The binder covered a long, mostly helical face of its target, a WXG100 family type VII secretion target from Nocardia. Leucines, alanines and a pair of tryptophans lined this surface, with a phenylalanine-bearing loop near one end and a tyrosine among charged residues near the other. The binder was a 94-residue minibinder with two helices.

Target sequence: MGGGADSFAVDIAALRIAAATLRDSAESLRLQARRIDEHMFGIGNDEAGRNYAEHGMSVHRGLEHLAGWLRDWATATATTASGLDTAVTEYERTDRERAEQTPR

Starting binder sequence: DDDDDDDDDEKLEILEEMEEFLRKELKLIKKQNKYLDEFIEDLKDYLKSDGGSDYDKAQAKIYIGKMKDLKKEMKKFKEELEEAIEKVKKAKKK

Co-folded model of the target and the binder:
């Protein structure tokens, strides 16, 4: 971007970096949810075939909830990142159109 | 329309929309951080119980660490969101 772009370019770059960071975090959250699914514990088969007490069942249900919650969080975070990118793009379009209306 | 006043109003609306997205995510982080605190306590209580295999107790300890790491990532996230909000607010005043 040109002109008084030093201040504008810094603001836009920071906001685009924030959007990229949010996308990276969304992917990390999805990976963590997958790893929870792959490493469930608390109930089911141990080596002795025993289900554990109410605490074990509560922890297993907590892991299921956490995995689902992490996926929902990742979706919300990705949506926010996309919203931020769209808003930044619309801001850039508006600024470009203003510059074209007052050339030189 | 291409009027200068209309362009300034459009930029303000865009900046308000940006701030709304950022603040909505900030609210979500606060709610989820509270859940993580509660789940960490559930895992610690599980570790103190008499039940559970050695494997399950080892997994509970691993998950306590993972939840604490997730909280650290969320704190960094929160700080980045707050910085972005401040930049948007600064742009709105100009």

All structures and binding outcomes here were computed, not measured in the lab. Each step was made on the working design, meaning the best one up to that point.

## Step 1: Q32N+Y35R

Predicted binding strength for the Q32N+Y35R variant was higher than for the starting design. On the binder's first helix, the shorter N32 still lay against target W69 and W73 but lacked glutamine's hydrogen bond to W73. Binder Y35 had touched target H65, L66 and W69 and hydrogen-bonded to the G62 backbone, whereas arginine kept only W69.

These local losses did not explain the gain. Farther away, binder L15 and A91 met target V10 and binder F21 met target T80, so the binder may have settled differently. Both changes were carried forward.

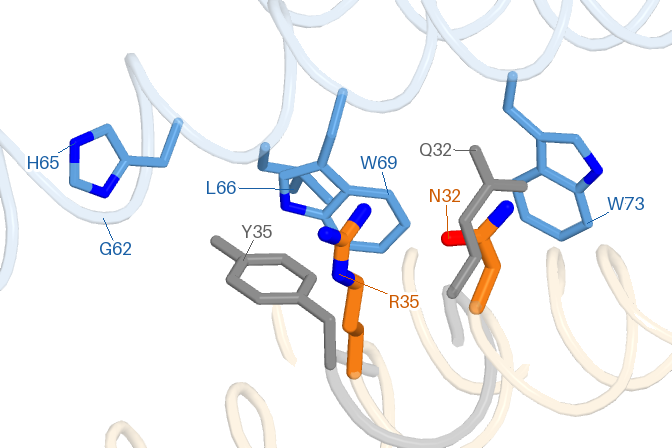
Y35R and Q32N beside target G62, H65, L66, W69 and W73, with old side chains in gray, new ones in orange and target residues in blue. In every panel, a dashed line is a polar contact in that particular model; the text goes by what most predictions agree on, which may be fewer bonds.

## Step 2: E25R+F77Y

The binder was altered by E25R+F77Y, and its predicted grip loosened. On the first helix, R25 kept glutamate's contact with target L22 and its hydrogen bond to T77. On the second, Y77 touched target T21 as well as S25. The contacts gave no clear cause, though either the reversed charge or the added hydroxyl may have fitted poorly.

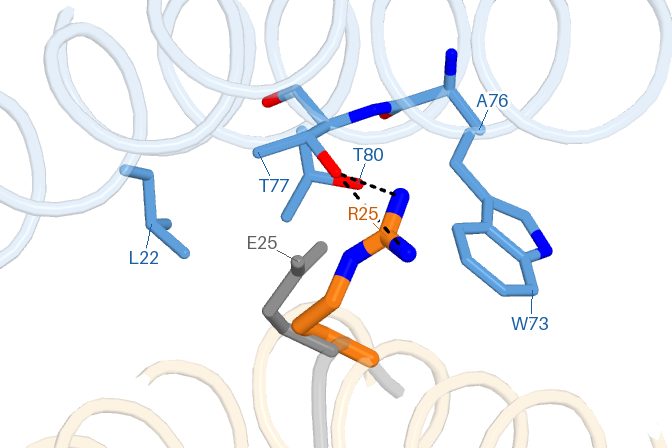
E25R with target L22, W73, A76, T77 and T80.

## Step 3: F39L+E73M

The F39L+E73M variant showed reduced binding in the prediction. Binder F39, on the first helix, had spread its ring across target G62, L63 and L66, while leucine reached only L66. Position 73 on the second helix just grazed target S28 either way. A glycine leaves a hollow in a helix surface that a ring can fill, so losing the ring was the likelier cause.

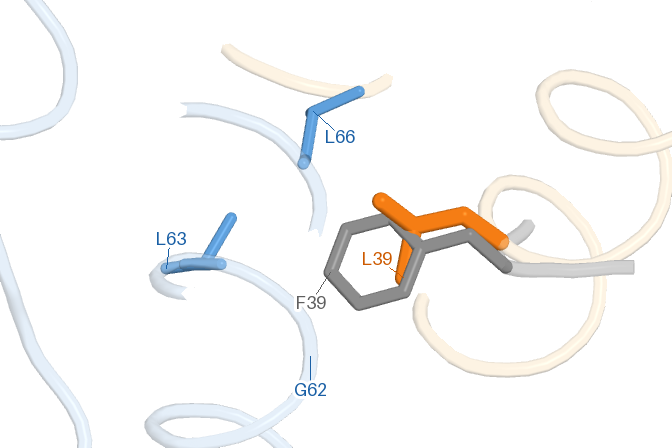
F39L with target G62, L63 and L66.

## Step 4: D7Q+M18N

With D7Q+M18N, the binder was expected to bind far less tightly. Binder D7 had formed a salt bridge with target R98, and binder M18 had nestled among target L15, L84, A87, V88 and Y91. The variant could not be placed reliably, so its contacts were unknown. A short polar amide in that hydrophobic patch was probably costly, although removing the salt bridge may have contributed.

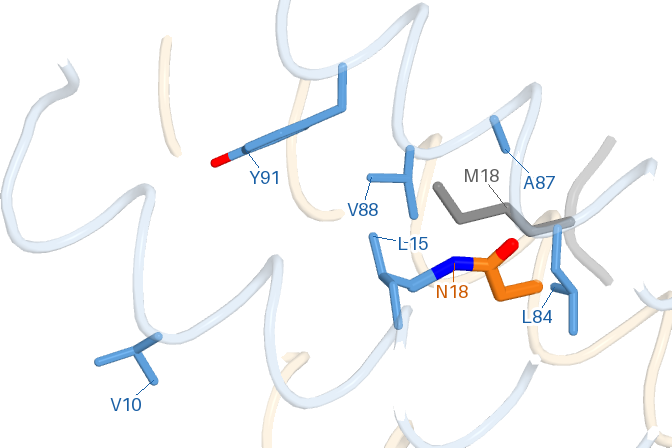
M18N with target V10, L15, L84, A87, V88 and Y91.

## Step 5: E25Q+K94Q

Computed binding strength for E25Q+K94Q was lower than for the working design. Binder Q25 still touched target L22 and hydrogen-bonded to T77, but packed less against that threonine. At the binder's C terminus, Q94 gave up lysine's faint contact with target S7 and F8. The contacts with target V10 and T80 gained in step 1 also disappeared. Since glutamine is close to glutamate in shape, the charge at position 25 may have mattered.

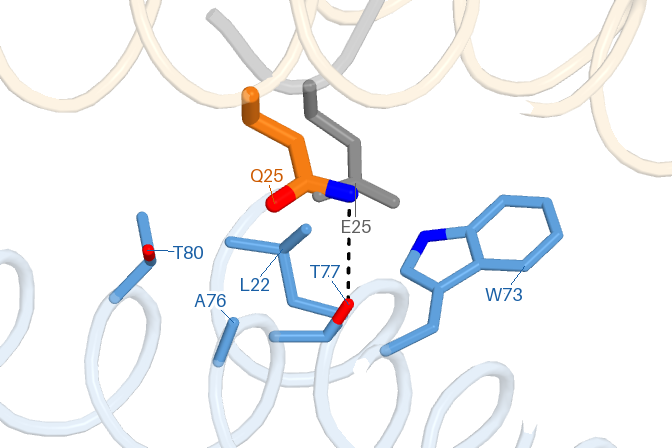
E25Q with target L22, W73, A76, T77 and T80.

## Step 6: D7Y+I14P

The changes D7Y+I14P loosened the binder's modelled grip. Y7 lost the salt bridge to target R98 and only brushed Q101. Binder I14 had rested on target A87, E90 and Y91, and proline no longer reached A87. Proline also lacks the backbone NH used in helical hydrogen bonding, so it may have disturbed the first helix.

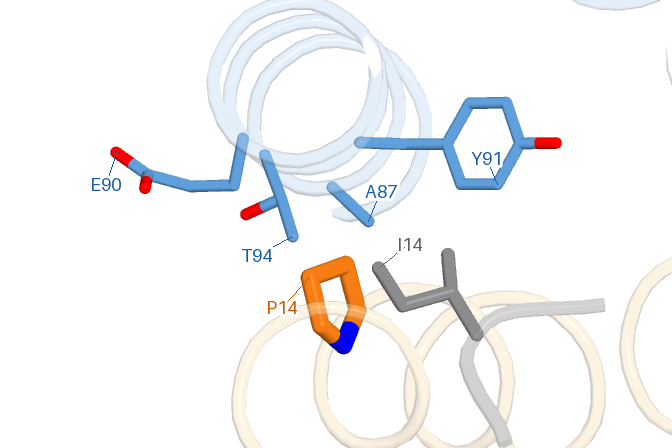
I14P with target A87, E90, Y91 and T94.

## Step 7: K11G+E25R

The K11G+E25R variant showed greatly reduced predicted binding. Binder K11 had lain against target F8 and Y91 and formed a salt bridge with D95, while binder E25 had engaged target L22 and T77. No dependable arrangement emerged for the variant. E25R had accompanied a smaller loss in step 2, which suggested that K11G added to the damage: glycine offers neither packing nor charge, and it destabilizes helices.

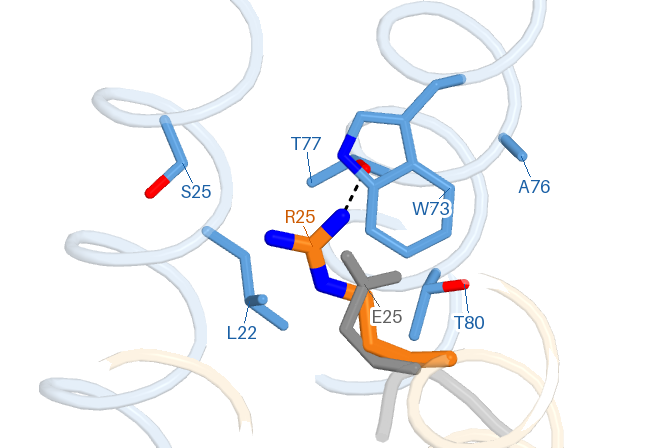
E25R with target L22, S25, W73, A76, T77 and T80.

## Step 8: K24T+D56S

With K24T+D56S, the binder was expected to bind about as tightly as before. K24, on the first helix, had only skimmed target T80, and threonine found no lasting partner. D56, on the second, had no consistent contact, and serine just brushed target F41 and G42. Neither position seemed to contribute much, and the working design stayed as it was.

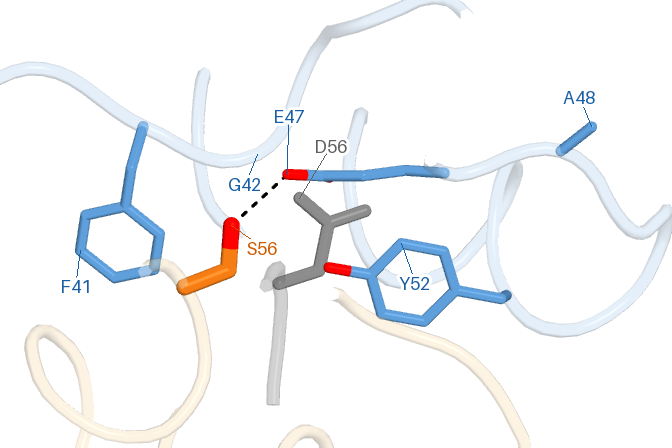
D56S with target F41, G42, E47, A48 and Y52.

## Step 9: N32I+E73Q

Predicted binding strength for N32I+E73Q fell below that of the working design. Binder I32 kept target W73 but lost W69, while binder Q73 remained marginal beside target S28. Binder Y63 also lost its hydrogen bond to the backbone of target H39. Isoleucine, nonpolar and branched near the backbone, may have suited the tryptophan pair less well than a small amide.

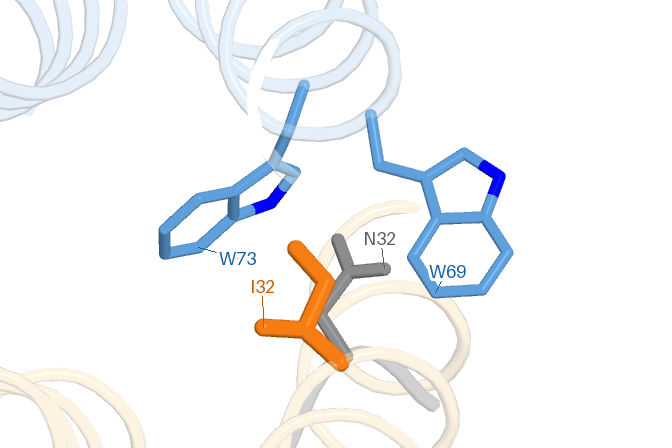
N32I with target W69 and W73.

## Step 10: E10Q+E80F

The binder was altered by E10Q+E80F, and its computed grip stayed about the same. Position 10 made only glancing contact with target T94 in either form. On the second helix, E80 had grazed target T21, whereas phenylalanine settled against I17 and A18. That extra hydrophobic contact brought no evident benefit, and neither change was kept.

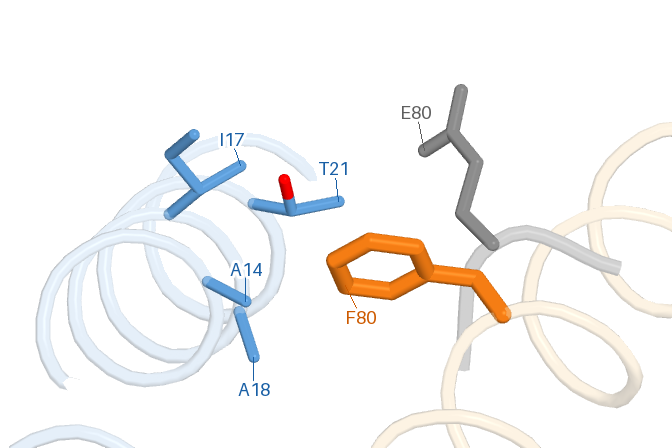
E80F with target A14, I17, A18 and T21.

## Step 11: L15H+E17R

The L15H+E17R variant showed essentially unchanged binding in the prediction. Histidine at binder position 15 preserved leucine's contacts with target V10 and Y91. Binder E17 had sat near the like charge of target E90, and arginine turned this into a salt bridge. Exposed salt bridges often yield little because water competes for both partners, which may have applied here. The changes were not kept.

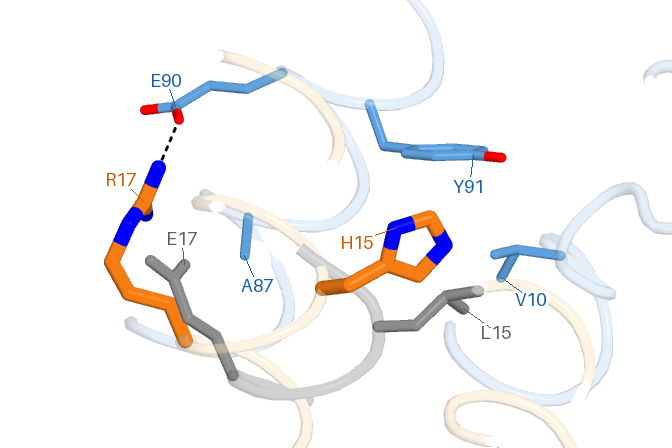
L15H and E17R with target V10, A87, E90 and Y91.

## Step 12: N32L+K87Y

With N32L+K87Y, the binder was expected to bind less tightly. L32 touched target W73 but not W69, as isoleucine had. Late in the second helix, Y87 leaned on target A14, which lysine had scarcely reached. Elsewhere, binder Y63 lost its hydrogen bond to target H39 and binder M74 left target W73, suggesting a disturbance beyond the changed sites.

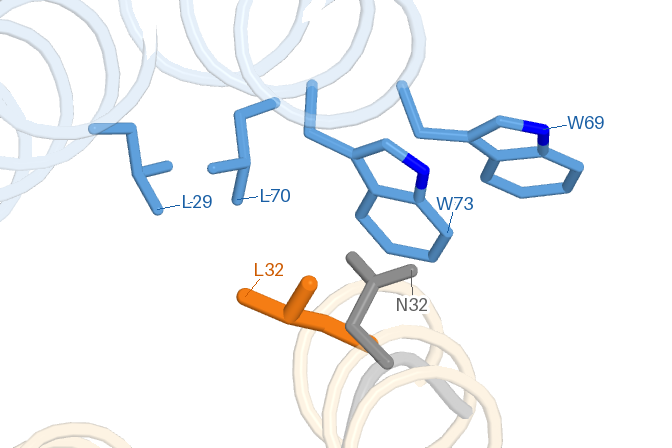
N32L with target L29, W69, L70 and W73.

## Step 13: N32L+K87M

Modelled binding strength for N32L+K87M was lower than for the working design. Binder L32 reached target L70 and W73 but again lost W69. Binder M87 made fuller contact than lysine, against target D11, A14 and L15. Every variant with a nonpolar residue at 32 had lost that W69 contact and fared worse, which pointed to a preference for asparagine, although none changed that position alone.

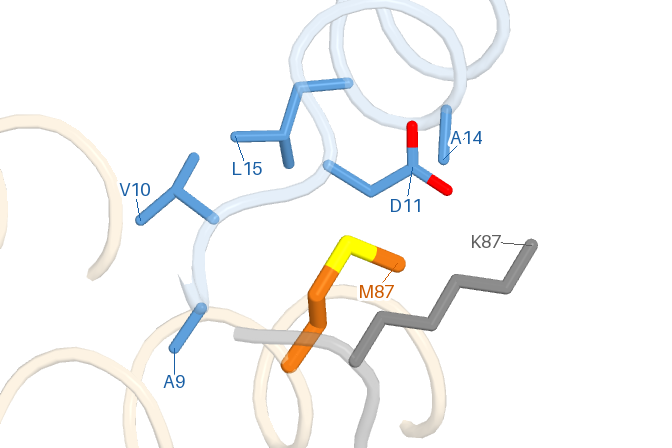
K87M with target A9, V10, D11, A14 and L15.

## Step 14: K66Q+M74E

The changes K66Q+M74E, both on the second helix, tightened the predicted grip. E74 retained methionine's contact with target W73 and added a hydrogen bond to S25. Binder K66 had lacked a stable partner, and glutamine lightly touched target Q32 and R35. Binder E80 also gained a hydrogen bond to target T21.

Glutamate probably suited a site bordered by both a ring and a hydroxyl, and removing a positive charge near target R35 may also have helped. Both changes were carried forward.

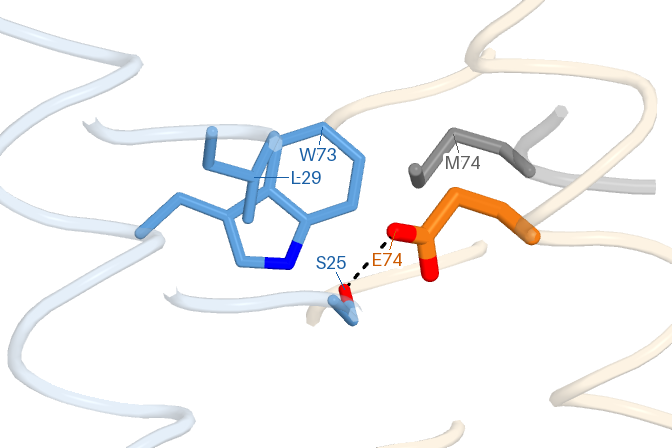
M74E with target S25, L29 and W73.

## Step 15: E73K+F77A

The E73K+F77A variant showed improved predicted binding. Binder E73 had only grazed target S28, whereas lysine lay along D24 and S28, forming a salt bridge with the former and a hydrogen bond with the latter. Binder F77 had covered target T21 and S25, and alanine hardly reached T21. Farther along, binder Y63 gained a hydrogen bond to the backbone of target R35, and binder Q66 and M67 engaged target Q32.

Lysine supplied a complementary charge that methionine and glutamine had not, and the small alanine may have let the helix sit closer. Their shares could not be separated, and both entered the working design.

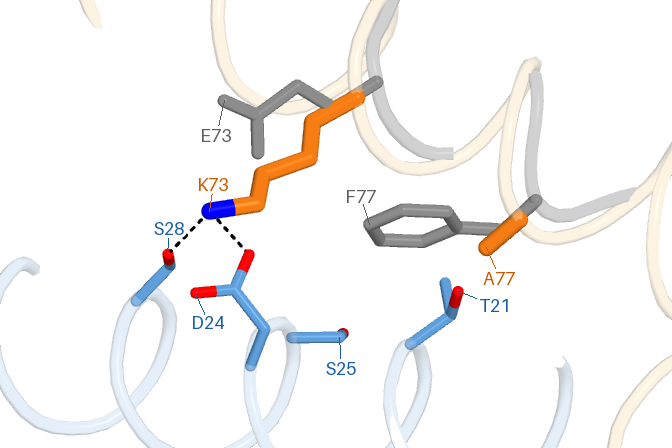
E73K and F77A with target T21, D24, S25 and S28.

## Step 16: L15A+D56G

With L15A+D56G, the binder was expected to bind about as tightly as the working design. Binder L15 had rested on target Y91, and alanine only brushed V10. Binder D56 by now lay against target F41, which glycine scarcely touched. New contacts may have compensated, including binder L22 with target L15 and binder Y55 with target F41. Neither change was kept.

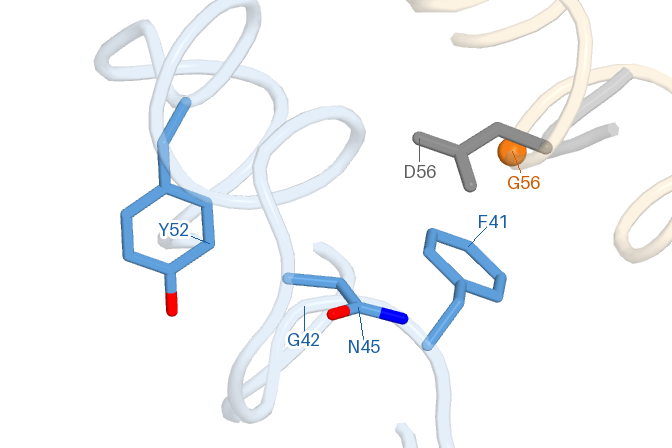
D56G with target F41, G42, N45 and Y52.

## The final design

The best design came from step 15 and carried Q32N+Y35R+K66Q+E73K+M74E+F77A. Its predicted binding was far better than that of the starting design, and its interface was modelled with confidence.

Final binder sequence: DDDDDDDDDEKLEILEEMEEFLRKELKLIKKNNKRLDEFIEDLKDYLKSDGGSDYDKAQAKIYIGQMKDLKKKEKKAKEELEEAIEKVKKAKKK

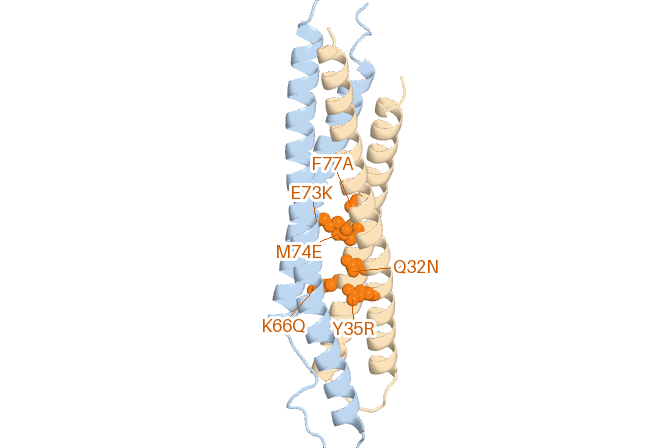
The whole final complex, with the target in pale blue, the binder in pale orange and side chains that differ from the start as orange spheres.

## What this target wants from a binder

Because changes came in pairs, preferences at single positions remained inferences. On the binder's first helix, the predictions favored K11 beside target Y91 and D95, hydrophobic I14 and M18 on the patch around target A87 and Y91, and glutamate at 25 by target T77. They also favored a small amide at 32 against target W69 and W73, and an aromatic ring at 39 over target G62.

On the second helix, they favored polar partners for the target's polar residues: a neutral amide at 66 for target Q32, a positive charge at 73 for target D24 and a hydrogen-bond acceptor at 74 for target S25, along with a small residue at 77. Binder Y46 and Y63 lay against target F41 in the final complex but were never varied. Binder positions 10, 15, 17, 24, 56 and 80 tolerated the substitutions tried.

The predictions argued against glycine at binder position 11, proline at 14, a small polar residue at 18, loss of the acid at 25 or possibly 7, leucine or isoleucine at 32, and removal of the ring at 39. Extra hydrophobic contact at 80 or 87 brought no predicted gain in the pairs tested.